# Reading the Surface of Lymphocyte Antigen 86, One Mutation at a Time

Lymphocyte antigen 86 offers a binder a broad, mostly greasy surface. Its strands and loops present many aromatic and aliphatic side chains, with scattered charges and exposed backbone along a strand edge. The 70-residue minibinder studied here covers that surface with three helices and a short strand.

All structures and outcomes here are computed, not measured: a structure prediction model scored each interface, and that score decides every comparison. Whether any of these designs binds in reality is unknown.

Target sequence: MKGFTATLFLWTLIFPSCSGGGGGKAWPTHVVCSDSGLEVLYQSCDPLQDFGFSVEKCSKQLKSNINIRFGIILREDIKELFLDLALMSQGSSVLNFSYPICEAALPKFSFCGRRKGEQIYYAGPVNNPEFTIPQGEYQVLLELYTEKRSTVACANATIMCS

Starting binder: GDDDDVLSDDEYREAMEKLHEAIETGDDNVEEVFGEFGGSVIILSEDDDDVQLLNQFVYFIIYHVFIHIQ

Folding the sequences together gives this model.
Amino acid sequence: MKGFTATLFLWTLIFPSCSGGGGGKAWPTHVVCSDSGLEVLYQSCDPLQDFGFSVEKCSKQLKSNINIRFGIILREDIKELFLDLALMSQGSSVLNFSYPICEAALPKFSFCGRRKGEQIYYAGPVNNPEFTIPQGEYQVLLELYTEKRSTVACANATIMCS
Amino acid sequence: GDDDDVLSDDEYREAMEKLHEAIETGDDNVEEVFGEFGGSVIILSEDDDDVQLLNQFVYFIIYHVFIHIQ
């Protein structure tokens, strides 16, 4: 009832700003989709790992059933896996959300417990609530990490809806 | 051999370039691309219990996002 669960992990403040002059090639910016007044881009914020994600058709009128492709090559073991997600609009944090995807006592998913070097792929539908994305620019910061605080995937995404 | 190959950084970047090309063009050859990298591959399908549970989770996240950007 009380709205204490707006967990403002200052996650947006811990995004991977590499300070220091180390050489490292940034990952390319990837297109998730670009169609019909909606453009979604992302870039990995982990210098060690990238991932693949695309949506077959996208629209600011989000359909209830959309086809995606997702692929990753693990560079970390995943015994426990946690998601942190932050949505920003107009420079302000709108939503911060955290969720334990893999728990050691209850490995809900078959990919829980997979090891570095293993590969995970999905192509197919996902279900969405139908709605029209309001005009604007949004940023999503997303991180998947292990119990050892090792990053499995990290993304800075921009959603531009015109 | 049956190596648990851990890709070097250069090999990993090359693998990711090939993966992104396959995903972005929509080719059905992604499994063949993964097969070149030597690790075990988990291909999820929409009938998997995993995917059904992930869909419920993704739906919840998107719904939560939607009510906050209204």

In the starting model, the binder's first helix lies over the target's Trp27, Asp50 and Ile73. Its strand, around Ile42, pairs backbone to backbone with the target's Gln119 and Tyr121. Its third helix runs along the target's Phe97, Phe109, Pro129 and Tyr138. This design is the first baseline. Each variant is compared with the current baseline and replaces it only if it is predicted to bind better.

## 1. Ile62→Leu

Ile62, on the binder's third helix, rests against the target's Pro129. The mutation swaps one aliphatic side chain for another of the same size.

The variant is predicted to bind about as well, and the baseline stays. Leu62 still covers Pro129, probably because size and greasiness are unchanged.

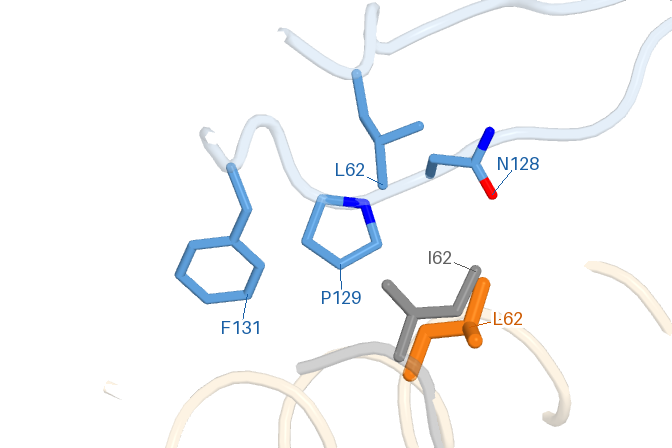
Close-up of Ile62→Leu, with the old side chain in gray, the new one in orange and the target's Leu62, Asn128, Pro129 and Phe131 in blue. These views use one predicted model apiece and draw its polar contacts as dashes; the discussion ignores those that don't recur across predictions.

## 2. Ser8→Tyr and Arg13→Tyr

Two binder positions change near the first helix. Ser8, in the preceding loop, only grazes the target's Arg75. Arg13 lies against the target's Lys25 and Trp27, and its side chain hydrogen-bonds to Lys25's backbone.

This variant is expected to be a weaker binder, so the baseline stays. Tyr8 finds no steady partner, while Tyr13 keeps Trp27 but loses Lys25. Lost polar contact at 13 may contribute, but the pair cannot be separated.

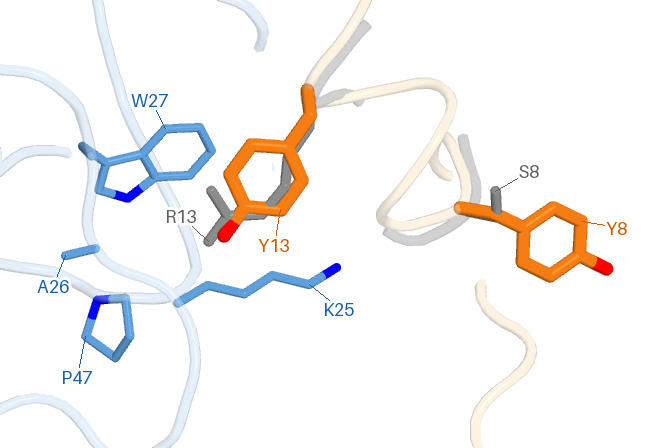
Close-up of Ser8→Tyr and Arg13→Tyr beside the target's Lys25, Ala26, Trp27 and Pro47.

## 3. Ile61→Val and Phe66→Leu

Both residues sit on the binder's third helix. Ile61 touches the target's Phe97, and Phe66 touches the target's Phe131. Both mutations trim a greasy side chain.

The pair is predicted to be tolerated, without improving on the baseline, which stays. Val61 keeps Phe97, and Leu66 reaches the target's Leu62, Pro129 and Phe131. Both replacements remain hydrophobic, which likely suits these greasy neighbors.

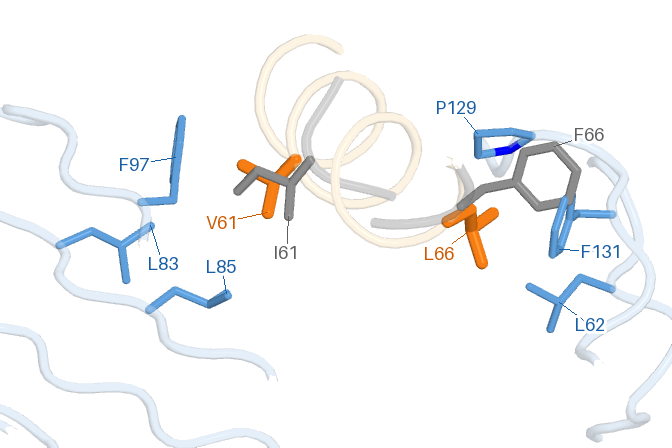
Close-up of Ile61→Val and Phe66→Leu near the target's Leu62, Leu83, Leu85, Phe97, Pro129 and Phe131.

## 4. Arg13→His

Arg13 changes again, this time alone. In the baseline it touches the target's Lys25 and Trp27 and bonds to Lys25's backbone.

By the score, the modelled interaction is essentially unchanged, and the baseline stays. His13 keeps only Trp27, perhaps because an aromatic ring still suits tryptophan. The lost Lys25 contacts therefore seem dispensable, and cannot by themselves explain the weaker Ser8/Arg13 double mutant.

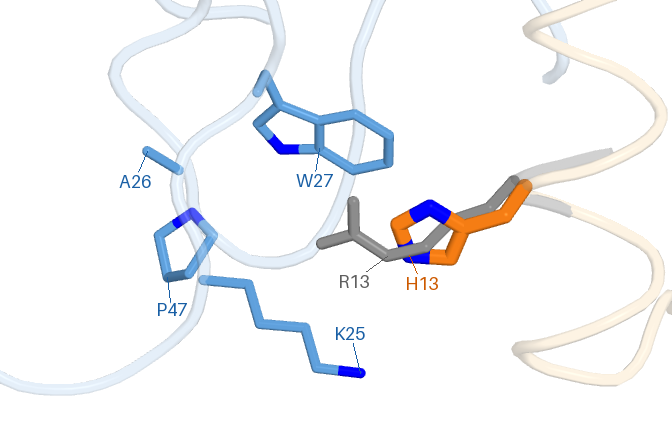
Close-up of Arg13→His by the target's Lys25, Ala26, Trp27 and Pro47.

## 5. Leu19→Ser and Gly39→Tyr

Leu19, on the binder's first helix, covers the target's Gly71. Gly39, in the loop before the strand, uses its backbone to hydrogen-bond to the target's Gln119.

The combination is predicted to be severely damaging, and the baseline stays. Ser19 has no steady target contact. Tyr39 rests on the target's Gly117, but the backbone bond to Gln119 is gone. Losing a greasy contact and a backbone bond could each hurt; this variant cannot say which matters more.

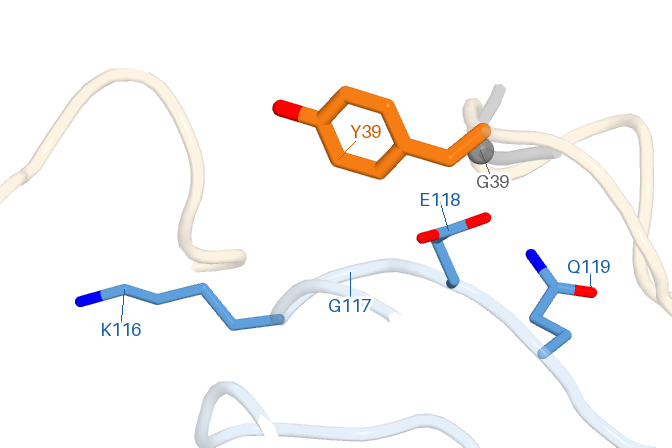
Close-up of Gly39→Tyr with the target's Lys116, Gly117, Glu118 and Gln119.

## 6. Leu54→Val

Leu54, on the binder's third helix, sits against the target's Phe109 and Phe111. Valine is slightly smaller.

The variant scores level with the baseline, which stays. Val54 still meets Phe109 but no longer Phe111. Its remaining hydrophobic contact may be enough here.

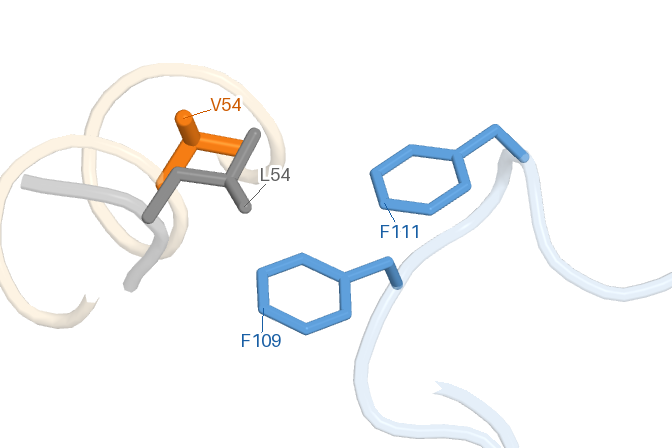
Close-up of Leu54→Val facing the target's Phe109 and Phe111.

## 7. Val41→Ala and Ile69→Val

Val41, on the binder's strand, touches the target's Gln119. Ile69, near the end of the third helix, touches the target's Pro134 and Tyr138. Both side chains shrink.

The modelled interaction gets neither stronger nor weaker, so the baseline stays. Ala41 merely grazes Gln119, while Val69 keeps both partners. Position 69 apparently needs a greasy side chain more than a particular size.

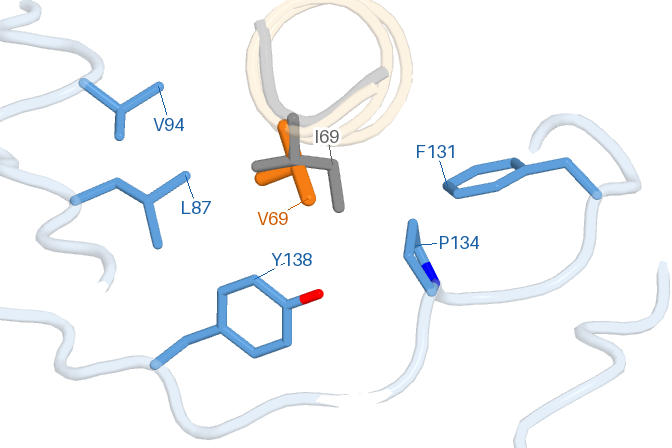
Close-up of Ile69→Val and the target's Leu87, Val94, Phe131, Pro134 and Tyr138.

## 8. Phe37→Leu and Tyr63→Phe

Phe37, on the binder's second helix, brushes the target's Gln119. Tyr63, on the third, brushes the target's Pro129.

This double mutant is predicted to bind about equally well; the baseline stays. Leu37 makes fuller contact with Gln119 and adds the target's Ile73, while Phe63 still only brushes Pro129. The contacts do not explain why the extra reach brings no gain.

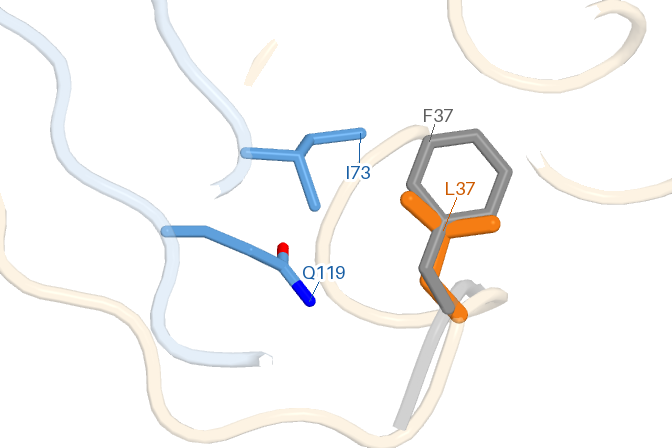
Close-up of Phe37→Leu next to the target's Ile73 and Gln119.

## 9. Phe37→Tyr

Phe37, which grazes the target's Gln119, now gains a hydroxyl group.

The change is predicted to be tolerated, and the baseline stays. Tyr37 also just grazes Gln119. Contact this light probably leaves the side chain with little influence.

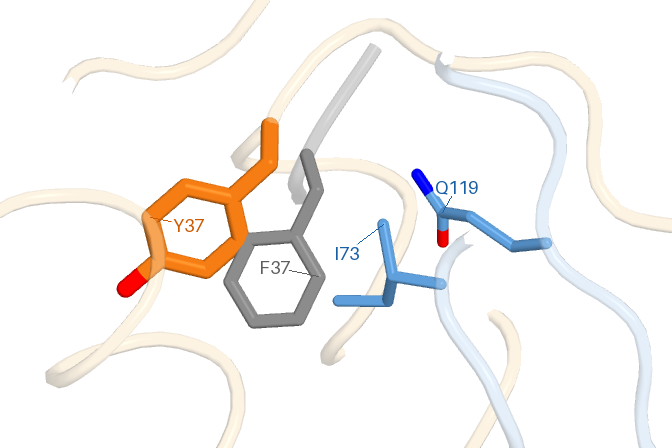
Close-up of Phe37→Tyr with the target's Ile73 and Gln119.

## 10. Ile62→Lys

Ile62 covers the target's Pro129 from the third helix. Here a greasy side chain becomes a long, positively charged one.

The variant is neither superior nor inferior by the score, and the baseline stays. Lys62 hydrogen-bonds to the target's Asn128 and to Pro129's backbone, and touches Pro129 and Phe131. These polar contacts may offset the lost greasiness, alongside some contacts lost elsewhere on the helix.

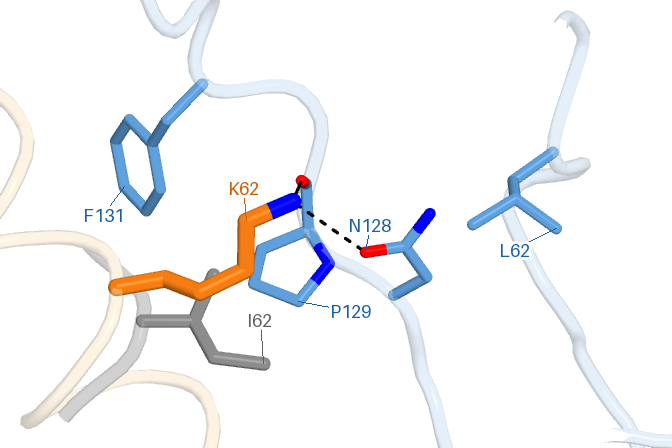
Close-up of Ile62→Lys among the target's Leu62, Asn128, Pro129 and Phe131.

## 11. Tyr12→Lys and Arg13→Leu

These neighbors sit on the binder's first helix. Tyr12 touches the target's Trp27, Gln49, Ile73 and Arg75, and its side chain bonds to the backbone of Asp50 and Ile73. Arg13 contacts the target's Lys25 and Trp27.

The pair is expected to be a far weaker binder, and the baseline stays. The model no longer places either new side chain with confidence, so there are no new contacts to interpret. Replacing an aromatic ring with a positive charge near Arg75 is a plausible cause, but Leu13 may share the blame.

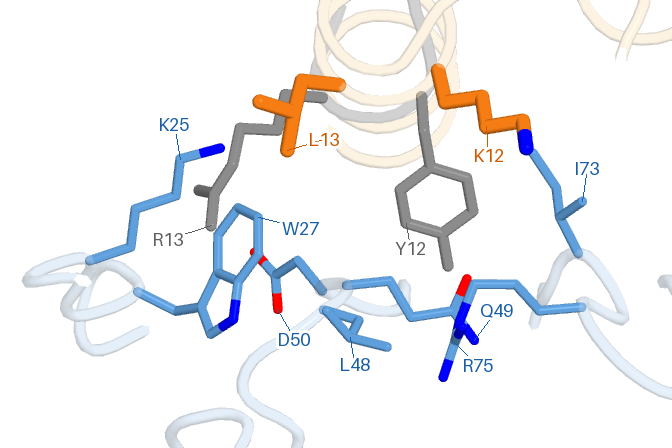
Close-up of Tyr12→Lys and Arg13→Leu around the target's Lys25, Trp27, Leu48, Gln49, Asp50, Ile73 and Arg75.

## 12. Phe57→Trp

Phe57, on the binder's third helix, meets the target's Leu83, Phe97 and Tyr99. Tryptophan is a larger aromatic.

No real change in binding is predicted, and the baseline stays. Trp57 keeps Tyr99 and picks up the target's Ile101, but gives up Leu83 and Phe97. One set of greasy contacts appears to replace another.

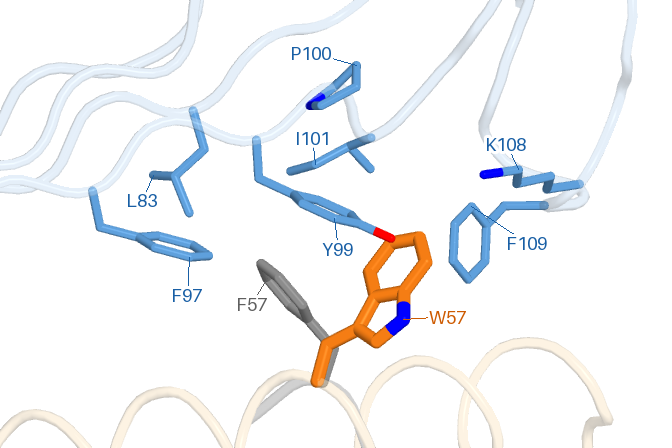
Close-up of Phe57→Trp near the target's Leu83, Phe97, Tyr99, Pro100, Ile101, Lys108 and Phe109.

## 13. His20→Asn and His68→Tyr

His20, on the binder's first helix, hydrogen-bonds to the target's His30 and Asp50 and to Phe51's backbone. His68, on the third helix, touches the target's Val94.

Together they are predicted to be tolerated, and the baseline stays. Asn20 keeps contact with His30 but loses the hydrogen bonds. Tyr68 bonds to Val94's backbone and also touches the target's Leu95. Gains at 68 might mask losses at 20.

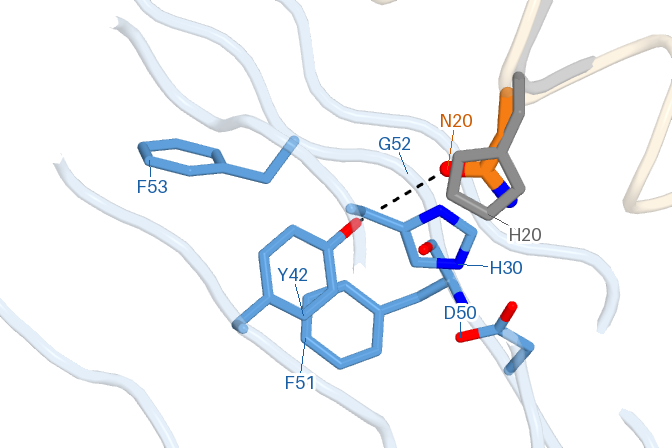
Close-up of His20→Asn by the target's His30, Tyr42, Asp50, Phe51, Gly52 and Phe53.

## 14. Leu19→Tyr and Asp28→Glu

Leu19 covers the target's Gly71. Asp28, in the loop after the first helix, forms a salt bridge with the target's Arg69.

The modelled interaction holds steady, and so does the baseline. Tyr19 touches the target's Gly71, Ile72 and Ile73 and bonds to Ile72's backbone. Glu28 keeps the negative charge but loses its steady contact. Tyr19's added contacts may compensate.

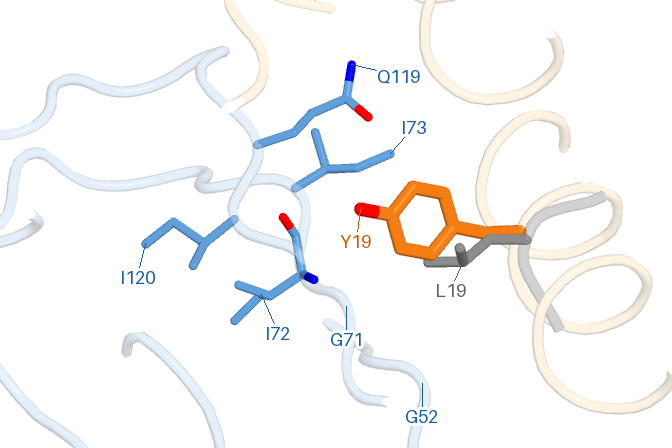
Close-up of Leu19→Tyr against the target's Gly52, Gly71, Ile72, Ile73, Gln119 and Ile120.

## 15. His20→Ile and Ile61→Met

His20 again gives up its hydrogen bonds to the target's His30, Asp50 and Phe51, now for an aliphatic side chain. Ile61, touching the target's Phe97, becomes the longer methionine.

This variant is predicted to match the baseline, which stays. Ile20 touches the target's His30, Asp50, Phe51 and Gly52, while Met61 keeps Phe97 and adds Leu85. Greasy contact may stand in for the lost polar bonds.

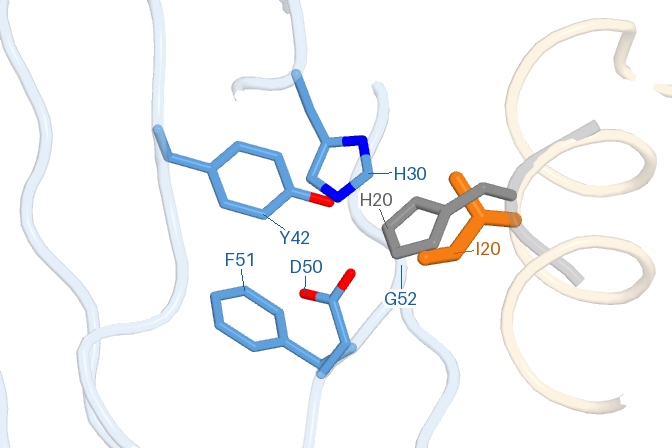
Close-up of His20→Ile with the target's His30, Tyr42, Asp50, Phe51 and Gly52.

## 16. Asp5→Gln and Ile61→Val

Asp5, in the binder's opening loop, skims the target's Gly117. Ile61 touches the target's Phe97.

The score barely moves, and the baseline stays. Gln5 still skims Gly117, and Val61 keeps Phe97. Losing a charge probably matters little where contact is so slight.

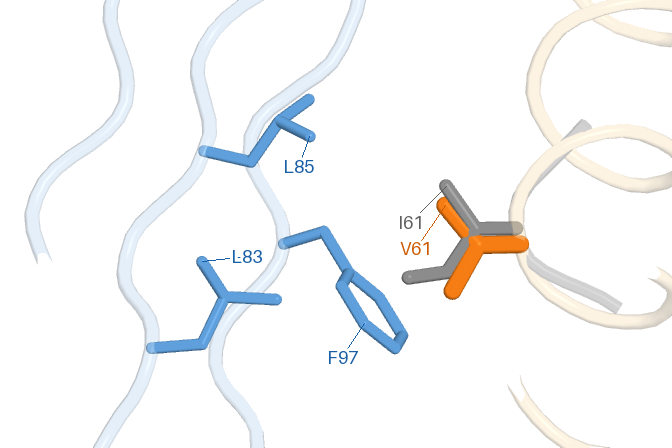
Close-up of Ile61→Val near the target's Leu83, Leu85 and Phe97.

## 17. Val65→Phe

Val65, on the binder's third helix, touches the target's Leu87 and Leu95. Phenylalanine is larger and aromatic.

The mutation is predicted to be advantageous, and this variant becomes the new baseline. Phe65 keeps Leu87, exchanges Leu95 for Val94 and reaches Tyr138. The larger greasy surface likely suits these neighbors, and as the only edit, it earns the credit.

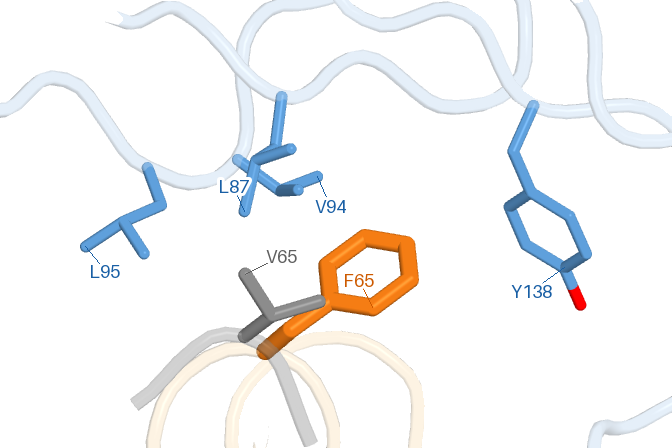
Close-up of Val65→Phe amid the target's Leu87, Val94, Leu95 and Tyr138.

## 18. Asp5→Met and Glu24→Phe

With Phe65 in place, Asp5 still skims the target's Gly117. Glu24, late in the first helix, has no steady target contact.

The pair is predicted to be tolerated but no better, so the Phe65 baseline stays. Met5 only skims Gly117, and Phe24 lightly brushes the target's Val31 and Ser54. Added greasiness seems to gain little without firmer contact.

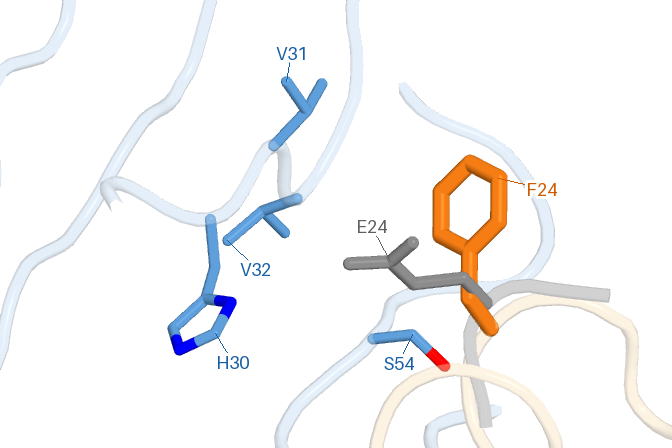
Close-up of Glu24→Phe with the target's His30, Val31, Val32 and Ser54.

## 19. Phe34→Met and Ser40→Lys

Phe34, on the binder's second helix, touches the target's Gln119 and Tyr121. Ser40, just before the strand, hydrogen-bonds to the target's Glu118 and pairs backbone to backbone with Gln119.

The double mutant is superior by the score and becomes the new baseline. Met34 keeps both partners, and its backbone now bonds to Gln119. Lys40 keeps the backbone pairing but loses Glu118 and sits near the target's Arg114, a like charge that should not help. The contacts do not clearly explain the gain, nor show which mutation drives it.

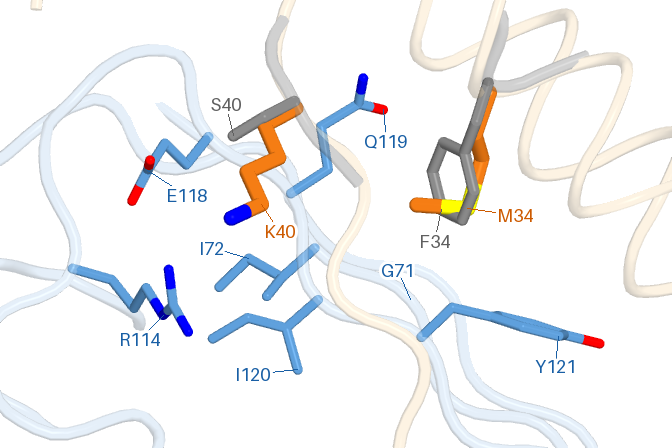
Close-up of Phe34→Met and Ser40→Lys around the target's Gly71, Ile72, Arg114, Glu118, Gln119, Ile120 and Tyr121.

## The final design

The best design overall carries Phe65, Met34 and Lys40, and is predicted to bind far better than the starting one.

Final binder: GDDDDVLSDDEYREAMEKLHEAIETGDDNVEEVMGEFGGKVIILSEDDDDVQLLNQFVYFIIYHFFIHIQ

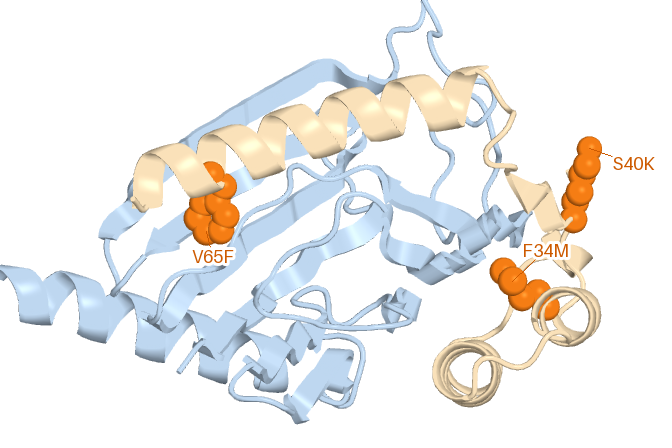
The whole final complex, with the target in pale blue, the binder in pale orange and the side chains that differ from the start as orange spheres.

## What this target wants from a binder

The predictions favor a greasy third helix. Position 65 gives the clearest lesson: a large aromatic is favored over valine beside the target's Leu87, Val94 and Tyr138. Position 57 accepts phenylalanine or tryptophan. Smaller hydrophobic side chains are tolerated at 54, 61, 66 and 69, while 62 accepts leucine or even lysine.

On the first helix, an aromatic at 12 looks valuable against the target's Trp27 and Ile73. Lysine there is best avoided, although it was tested only alongside Leu13. Position 13 tolerates histidine. Position 19 accepts leucine or tyrosine, while serine appears only in a badly weakened pair. Position 20 is lenient: asparagine and isoleucine both pass, each with a partner mutation.

Along the strand edge, backbone pairing with the target's Gln119 and Tyr121 runs through every favored design. Glycine at 39 is the cautious choice, since tyrosine there shares the blame with Ser19. Methionine at 34 and lysine at 40 are favored together, with their separate effects unknown. Positions 5 and 37 matter little in the changes tried.

The broad advice is to fill the greasy patches, protect the backbone pairing, and avoid putting polar or charged side chains where the first helix meets hydrophobic surface.